Q: What are the two sequences?

A: The target is a GATA-type domain-containing protein from Cyanobacteriota, possibly a single domain of it: MLVILQNEQLLSTEKVCNGCLMANHGGTPRWQKGKLGCGQCLGKSGQNQPMIYQCQMGFHLVNIE

The starting binder is an antibody Fv: VH: QVQLVQSGAEVKKPGSSVKVSCKASGGTFGRHKISWVRQAPGQGLEWMGWIAPIAEMTNYAQKFQGRVIITADESSNTAYMELNSLKSEDTAVYYCAKWEPIYDSDDGDNFTNVLGIWGQGTMVTVSS VL: DIVLTQTPLSLPVSLGDQASISCRSSQSLEDILGISLFHWYLQKPGQSPKLLIYKISERASGVPDRFSGSGSGTDFTLKISRVEAEDLGVYFCSQESISPTYTFGAGTKLELK

The predicted pose of the binder on its target:
């Protein structure tokens, strides 16, 4: 599940992705097997850290299981 | 091309409040974040917070938490920054800036979001 | 919070000089920000800031190749190989992080001797 990572907080993508032309019709990030279709991978912030993504709206995203 | 047009200069007394406006012209804010950044005379830039109007999300820098209120009126394409309990050290030029992607390559797969469009700035002077 | 310290604060030059501006982060940006969220802005006299270099070393559209950025970890440098009159102004380093979202250096004023 992709979530917004901001100021050490995990936030829902719902308000960002709802009605976003780059998202799925249901208002979710276009995420398929580790690839973000509405954004890009920035890489890891360090050893043993999660992959960080950024959408075209500028929000940082992480995948949490 | 979107341009950001800010309200005019203001002179305020300590303890009062100021509300600066930032209007998008030639387009809309869209879903992008709008940041407020200030610059005291002869000093550097200081990020105050952002708003994403359509997403109804805000984020404030810790230094300004409790004193700053960032709002937007989507129907008028205008964002606002209100700073309360003004002190002389709040004398600064206040900028709004819109986040935009820059594409790094011909294929368009890589981009970086930056503060790409800036308003002209609003001078706020706090003096007794 | 992440503090960016620029040196020098004032850099007097003659046209045609090489100029070098340093920015040092209080924390390693590689450990906090992920990759390459360090940028340089130029504010010319009487103007709003404008993006100059993004992702440490990438020139923004229209920026001449006499500008170059480098660095990693805590230490970053902006160089101008031959200063021209249009390059005068205040240079700011910046970082975008997940927390805090943005910080800026205090600025380096590039000015004529």
């Amino acid at each position: 599940m992709l979530v917004i990572l901001q100021n050490e907080q995990l936030l829902s993508t719902e308000k960002v992705c709802n009605g976003c032309l780059m998202a799925n019709h249901g208002g979710t990030p276009r995420w398929q097997k580790g690839k973000l279709g509405c954004g890009q991978c920035l890489g890891k912030s360090g050893q043993n850290q999660p992959m960080i993504y950024q959408c075209q709206m500028g929000f940082h995203l992480v995948n949490i299981e | 091309q979107v341009q950001l047009v800010q309200s005019g200069a203001e002179v305020k007394k300590p303890g009062s409040s100021v509300k600066v406006s930032c209007k998008a012209s030639g387009g809309t804010f869209g879903r992008h974040k709008i940041s407020w950044v200030r610059q005291a005379p002869g000093q550097g830039l200081e990020w105050m917070g952002w708003i994403a109007p359509i997403a109804e999300m805000t984020n404030y820098a810790q230094k300004f938490q409790g004193r700053v209120i960032i709002t937007a009126d989507e129907s008028s394409n205008t964002a606002y920054m209100e700073l309360n309990s003004l002190k002389s050290e709040d004398t600064a030029v206040y900028y709004c800036a819109k986040w935009e992607p820059i594409y790094d390559s011909d294929d368009g797969d890589n981009f970086t979001n930056v503060l790409g469009i800036w308003g002209q700035g609003t001078m706020v002077t706090v003096s007794s | 919070d992440i503090v960016l310290t620029q040196t020098p604060l004032s850099l007097p030059v003659s046209l045609g000089d090489q100029a070098s501006i340093s920015c040092r982060s209080s924390q390693s940006l590689e450990d906090i920000l992920g990759i390459s969220l360090f940028h340089w802005y130029l504010q010319k006299p009487g103007q709003s800031p404008k993006l100059l270099i993004y992702k440490i070393s990438e020139r923004a559209s229209g920026v001449p190749d006499r500008f170059s950025g480098s660095g990693s970890g805590t230490d970053f440098t902006l160089k101008i190989s031959r200063v021209e009159a249009e390059d005068l102004g205040v240079y700011f380093c910046s970082q975008e992080s997940i927390s805090p979202t943005y910080t800026f250096g205090a600025g380096t004023k590039l000015e004529l001797k």

Q: Where does it sit?

A: Mainly on the target's strands, around Leu5, Leu42 and Gln54 to His60, reaching the helical Lys15, Val16 and Gly19. Binder residues carry H: or L: for the heavy or light chain, target residues have no prefix, and numbering runs sequentially along each chain. H:Lys33 and H:Trp50 pack against Phe59, H:Phe111 lies between Gln40 and Gln56, and L:Glu96 hydrogen-bonds to His60. Every structure, and every gain, loss or lack of change described here, is a computational estimate, not a measurement.

Q: What do H:Asn113→Val and L:Pro100→Gln do?

A: This candidate is predicted to bind better and becomes the best design so far. In CDR-H3, valine gives up asparagine's hydrogen bond to the Cys55 backbone and packs against Gly58. In CDR-L3, proline only grazes Asn7, whereas glutamine hydrogen-bonds to the Leu5 backbone and rests against Phe59 and His60. Its long polar side chain seems suited to that strand, though this pair cannot separate the edits.

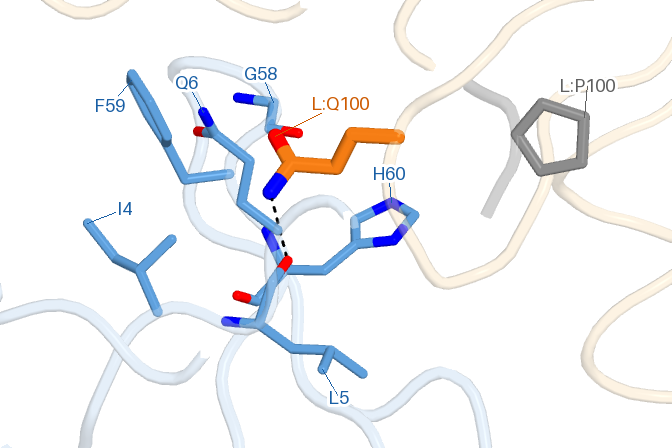
L:Pro100→Gln near Leu5, Phe59 and His60, with the old binder laid onto the new pose, the old side chain gray, the new one orange and target residues blue. Dashes in these pictures mark polar contacts in a single prediction; the text follows the consensus of the predictions, so the two can differ.

Q: How about H:Phe111→Tyr with L:Ser99→Pro?

A: It ranks far worse, and no reliable pose emerges. H:Phe111 normally packs against Gly39, Gln40 and Gln54 to Gln56, while L:Ser99 hydrogen-bonds to the backbone of Asn7 and Glu8. Proline lacks a backbone NH and stiffens the loop, which might disrupt that pairing, but either edit could be responsible.

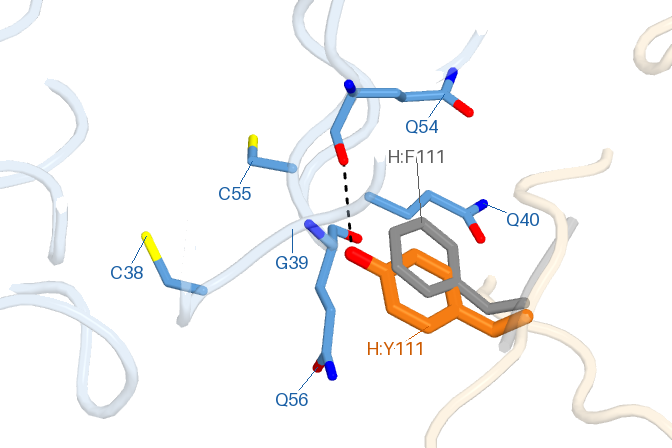
H:Phe111→Tyr near Gln40, Gln54, Cys55 and Gln56.

Q: And H:Val113→Asp with L:Leu33→Phe?

A: These edits are predicted to diminish binding sharply, again leaving the pose uncertain. H:Val113 sits against Gly58, and L:Leu33, in CDR-L1, against Leu42 and Ser45. Burying aspartate's charge could be costly, but without a dependable structure that is conjecture.

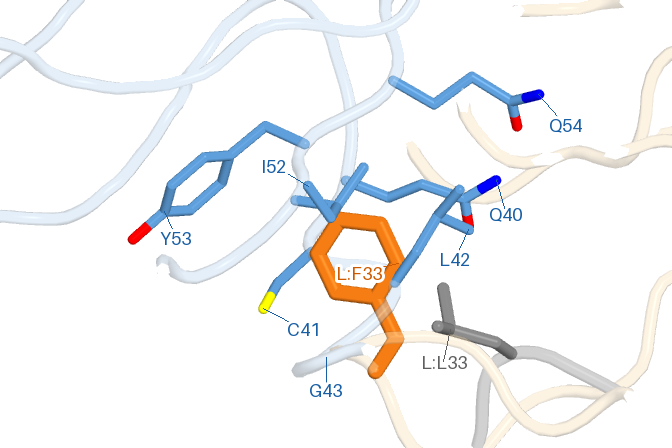
L:Leu33→Phe near Leu42, Gly43 and Ile52, with the variant laid onto the earlier design's pose.

Q: What happens with H:Ala55→Ile and L:Leu37→Glu?

A: The candidate ranks far worse. In CDR-H2, alanine touches Lys15 and Val16, while isoleucine reaches Val16, Gly19, Met57 and Phe59. Glutamate loses leucine's faint contact with His60, and the hydrogen bond from L:Glu96 to His60 disappears. Crowding, or a new negative charge near L:Glu96, may outweigh the broader packing.

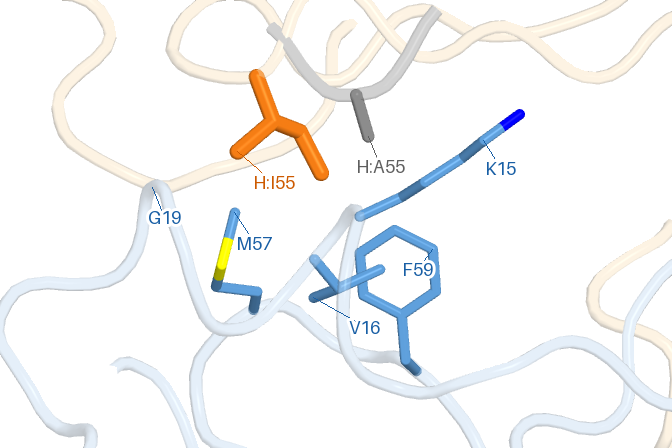
H:Ala55→Ile near Lys15, Val16, Gly19, Met57 and Phe59.

Q: What about H:Phe111→Tyr paired with L:Ile98→Thr?

A: It is predicted to bind worse. Tyrosine keeps most of phenylalanine's packing and adds hydrogen bonds to the backbone of Gln54 to Gln56. Threonine, smaller and more polar, loses isoleucine's packing on Leu5 and Ser45 and its backbone hydrogen bond to His60. That loss is a plausible cause, although neither edit is isolated.

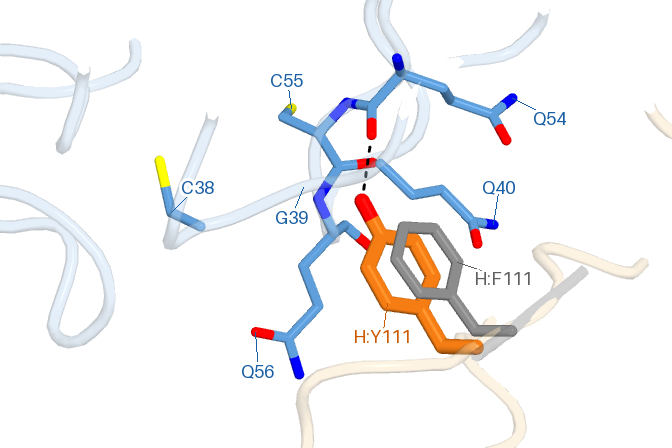
H:Phe111→Tyr beside Gly39, Gln40 and Gln54 to Gln56.

Q: What does L:Ser99→Tyr do alone?

A: It is predicted to boost binding, and this becomes the best design so far. Serine's hydrogen bonds to Asn7 and Glu8 give way to packing across Leu5, Asn7 and Glu8. A broad, uncharged ring apparently gains more by covering this turn than those bonds provide.

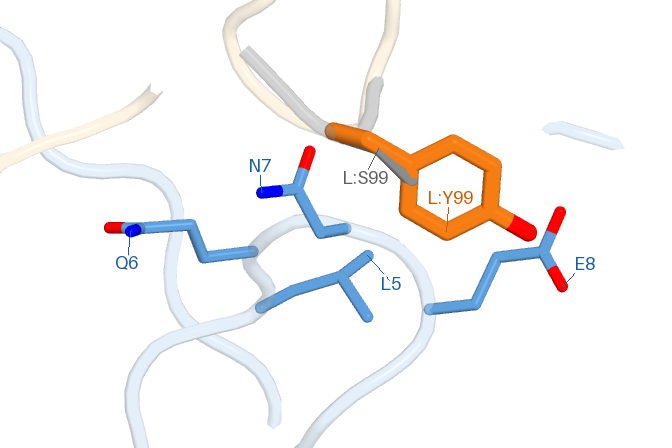
L:Ser99→Tyr near Leu5, Gln6, Asn7 and Glu8.

Q: How do H:Met57→Asp and H:Val113→Tyr fare?

A: Together they rank worse. Aspartate trades methionine's packing on Ile4 and Phe59 for a hydrogen bond to Gln6. Tyrosine replaces valine's light contacts with packing along Gln56 to Gly58 and a hydrogen bond to the Gln56 backbone. Meanwhile H:Arg31 loses its bonds to Val16 and Asn18. The new polar contacts may not repay these losses.

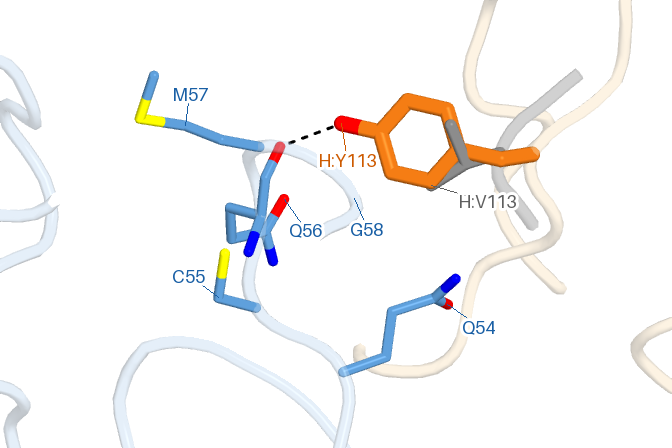
H:Val113→Tyr near Gln56, Met57 and Gly58.

Q: And H:Arg31→Asn with L:Gln100→Gly?

A: This pair is predicted to diminish binding. In CDR-H1, asparagine keeps arginine's contacts with Val16 and Met57 but drops those with Asn18 and Cys20. Glycine, having no side chain, loses the Leu5 hydrogen bond and Phe59 packing, and only brushes His60. L:Glu96 also loses its bond to His60. Both shortenings may contribute.

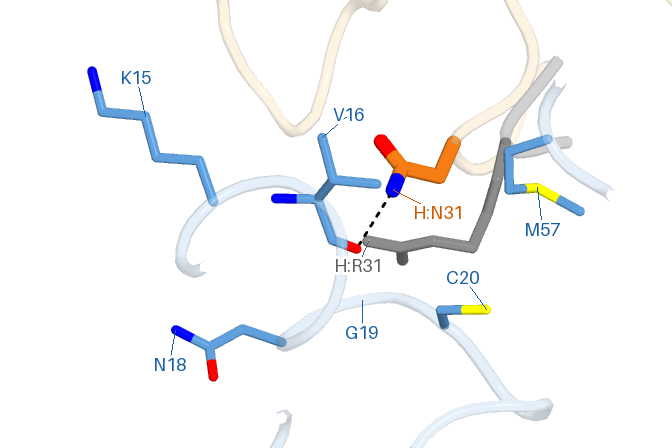
H:Arg31→Asn near Val16, Asn18, Cys20 and Met57.

Q: What is the effect of L:Leu33→Tyr?

A: It ranks about the same, so the best design so far stands. Tyrosine still packs against Leu42, but lacks leucine's backbone hydrogen bond to it and its contact with Ser45. The contacts do not explain why those losses cost so little.

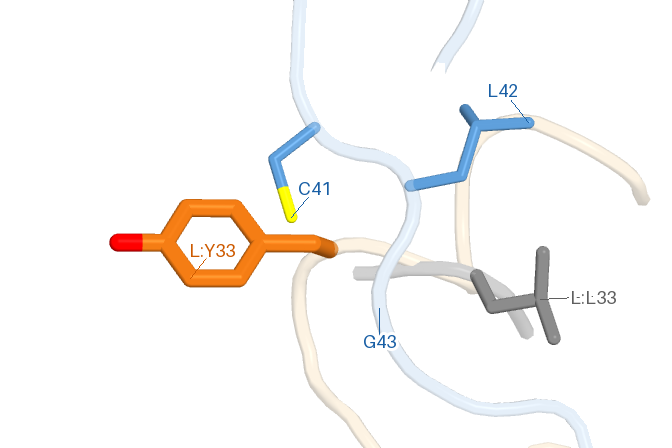
L:Leu33→Tyr near Cys41, Leu42 and Gly43, with the old binder laid onto the new pose.

Q: What if L:Leu33→Tyr comes with L:Tyr99→Glu?

A: Then the candidate is predicted to bind worse. L:Tyr33 now hardly reaches Leu42. Glutamate keeps the packing on Leu5, Asn7 and Glu8 and adds hydrogen bonds to the backbone there, but brings its negative charge close to Glu8. Since L:Leu33→Tyr alone is neutral, that repulsion is a likely cause, despite a new salt bridge between H:Glu56 and Lys15.

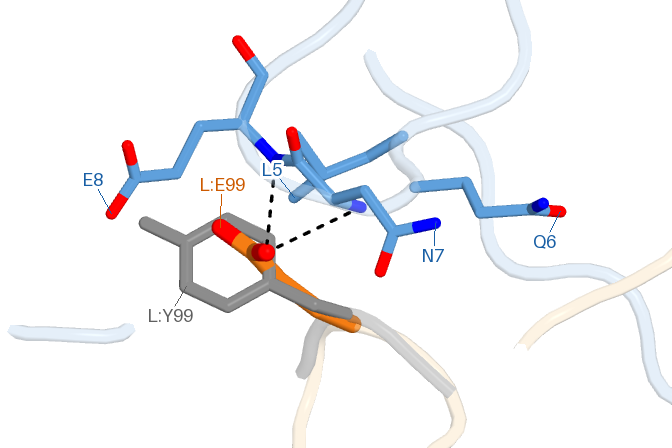
L:Tyr99→Glu near Leu5, Asn7 and Glu8.

Q: How about H:Arg31→Trp, L:Ile98→Leu and L:Tyr99→Leu?

A: This combination ranks far worse. Tryptophan packs against Gly19 and Met57 but loses arginine's hydrogen bonds to the Val16 and Asn18 backbone. L:Leu98 keeps the His60 bond while shifting from Leu5 toward Leu42 and Ile52, and L:Leu99 no longer covers Asn7. Several contacts change at once, so no single edit can be blamed.

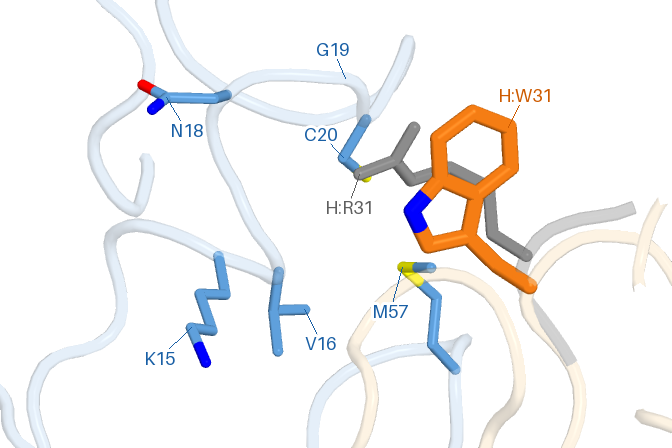
H:Arg31→Trp near Val16, Asn18, Gly19 and Met57.

Q: What does H:Tyr103→Leu do?

A: Predicted binding is essentially unchanged, and the edit is not kept. Leucine cannot make tyrosine's hydrogen bond to Gln56 and scarcely meets that residue. The backbone of H:Gly108, also in CDR-H3, bonds to Gln56 instead, which may compensate.

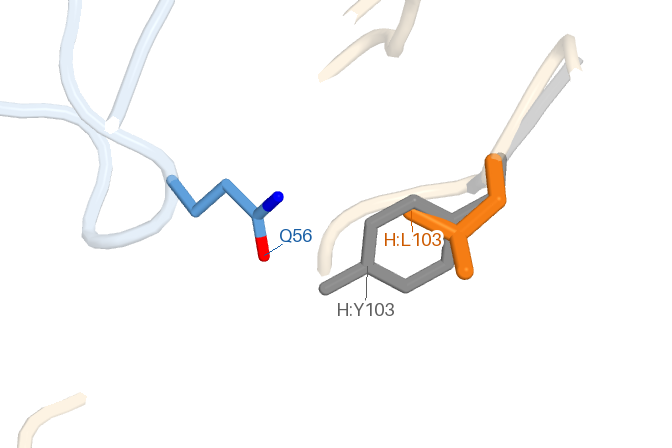
H:Tyr103→Leu near Gln56.

Q: And L:Leu33→Arg with L:Tyr99→Arg?

A: They are predicted to diminish binding greatly. L:Arg33 leaves Leu42 and Ser45 for Gly43. L:Arg99 forms a salt bridge with Glu8 but gives up Leu5 and Asn7. The heavy chain also loses packing on Phe59, Lys15 and Val16. An exposed charge pair seems a poor exchange for so much packing.

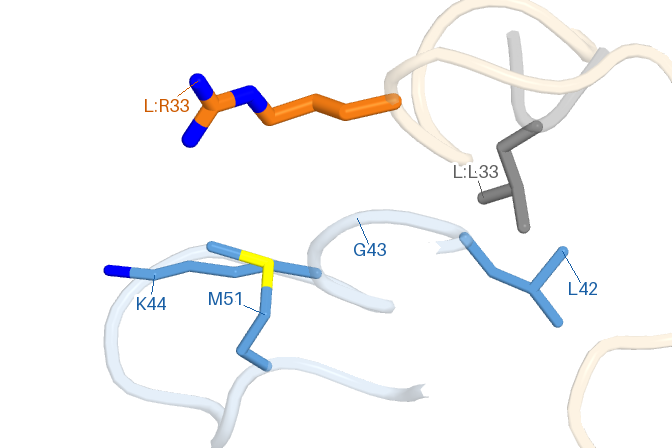
L:Leu33→Arg near Leu42, Gly43 and Lys44, with the old binder laid onto the new pose.

Q: What happens with L:Gln100→Pro?

A: Restoring the original proline ranks far worse. The Leu5 hydrogen bond and the packing on Phe59 and His60 vanish, with no stable contact in their place, and CDR-L1 loosens its hold on Leu42. Because this edit stands alone, it points to glutamine as an important anchor.

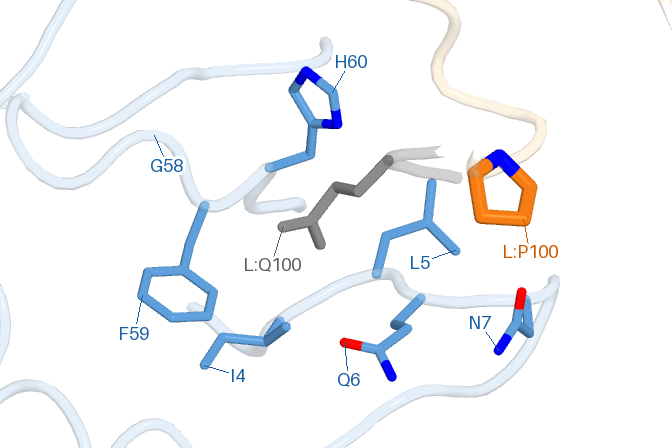
L:Gln100→Pro near Leu5, Phe59 and His60.

Q: What about H:Ala52→Tyr, H:Glu56→Gly and L:Leu33→Ile?

A: This candidate is predicted to bind better and becomes the best design so far. In CDR-H2, alanine touches only Phe59, while tyrosine spans Val16, Met57 and Phe59. Glycine removes a glutamate that only skims Lys15. Isoleucine keeps the backbone bond to Leu42 and packs along the whole stretch from Leu42 to Ser45. Fuller nonpolar packing may explain the gain, even as H:Arg31 loses contacts, but the edits share the credit.

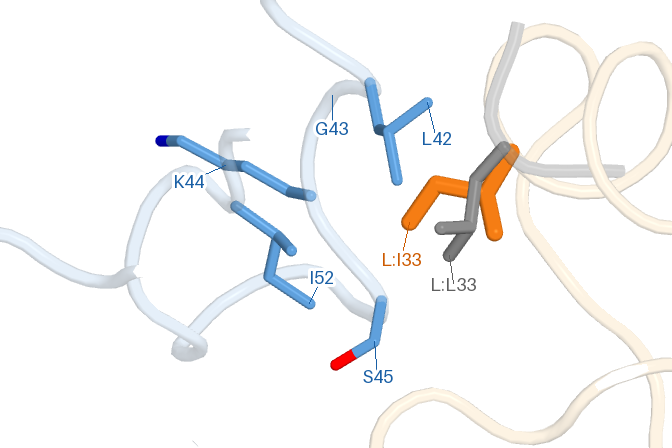
L:Leu33→Ile near Leu42, Gly43, Lys44 and Ser45.

Q: Which design is best overall?

A: That one, which ranks far better than the start and has a confidently predicted interface. It carries H:Ala52→Tyr, H:Glu56→Gly, H:Asn113→Val, L:Leu33→Ile, L:Ser99→Tyr and L:Pro100→Gln.

Its sequence is: VH: QVQLVQSGAEVKKPGSSVKVSCKASGGTFGRHKISWVRQAPGQGLEWMGWIYPIAGMTNYAQKFQGRVIITADESSNTAYMELNSLKSEDTAVYYCAKWEPIYDSDDGDNFTVVLGIWGQGTMVTVSS VL: DIVLTQTPLSLPVSLGDQASISCRSSQSLEDIIGISLFHWYLQKPGQSPKLLIYKISERASGVPDRFSGSGSGTDFTLKISRVEAEDLGVYFCSQESIYQTYTFGAGTKLELK

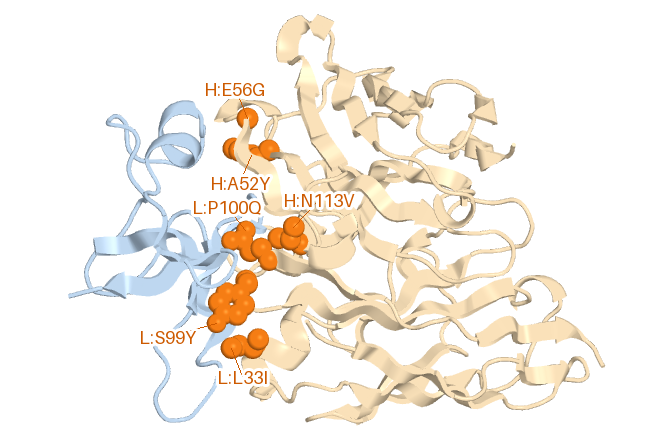
The whole final complex, with the target pale blue, the binder pale orange and side chains that differ from the start as orange spheres.

Q: What does this target want from a binder?

A: The predictions favor glutamine at L:100, bonding to the Leu5 backbone beside Phe59 and His60, and tyrosine at L:99, covering Leu5 to Glu8. These have the clearest support from single edits. The best model also surrounds Phe59 with H:Lys33, H:Trp50, H:Tyr52 and H:Met57, sets H:Phe111 between Gln40 and Gln56, holds His60 with L:Glu96, and uses branched nonpolar side chains at L:98 against Leu5 and at L:33 along Leu42 to Ser45. H:103 appears more tolerant.

The predictions disfavor proline at L:100 and probably negative charge beside Glu8. On the weaker evidence of combined edits, they also disfavor glycine at L:100, proline at L:99, and charges replacing uncharged packing residues at H:57, H:113, L:33, L:37 or L:99. New hydrogen bonds or salt bridges seldom improve the ranking here when existing packing is lost.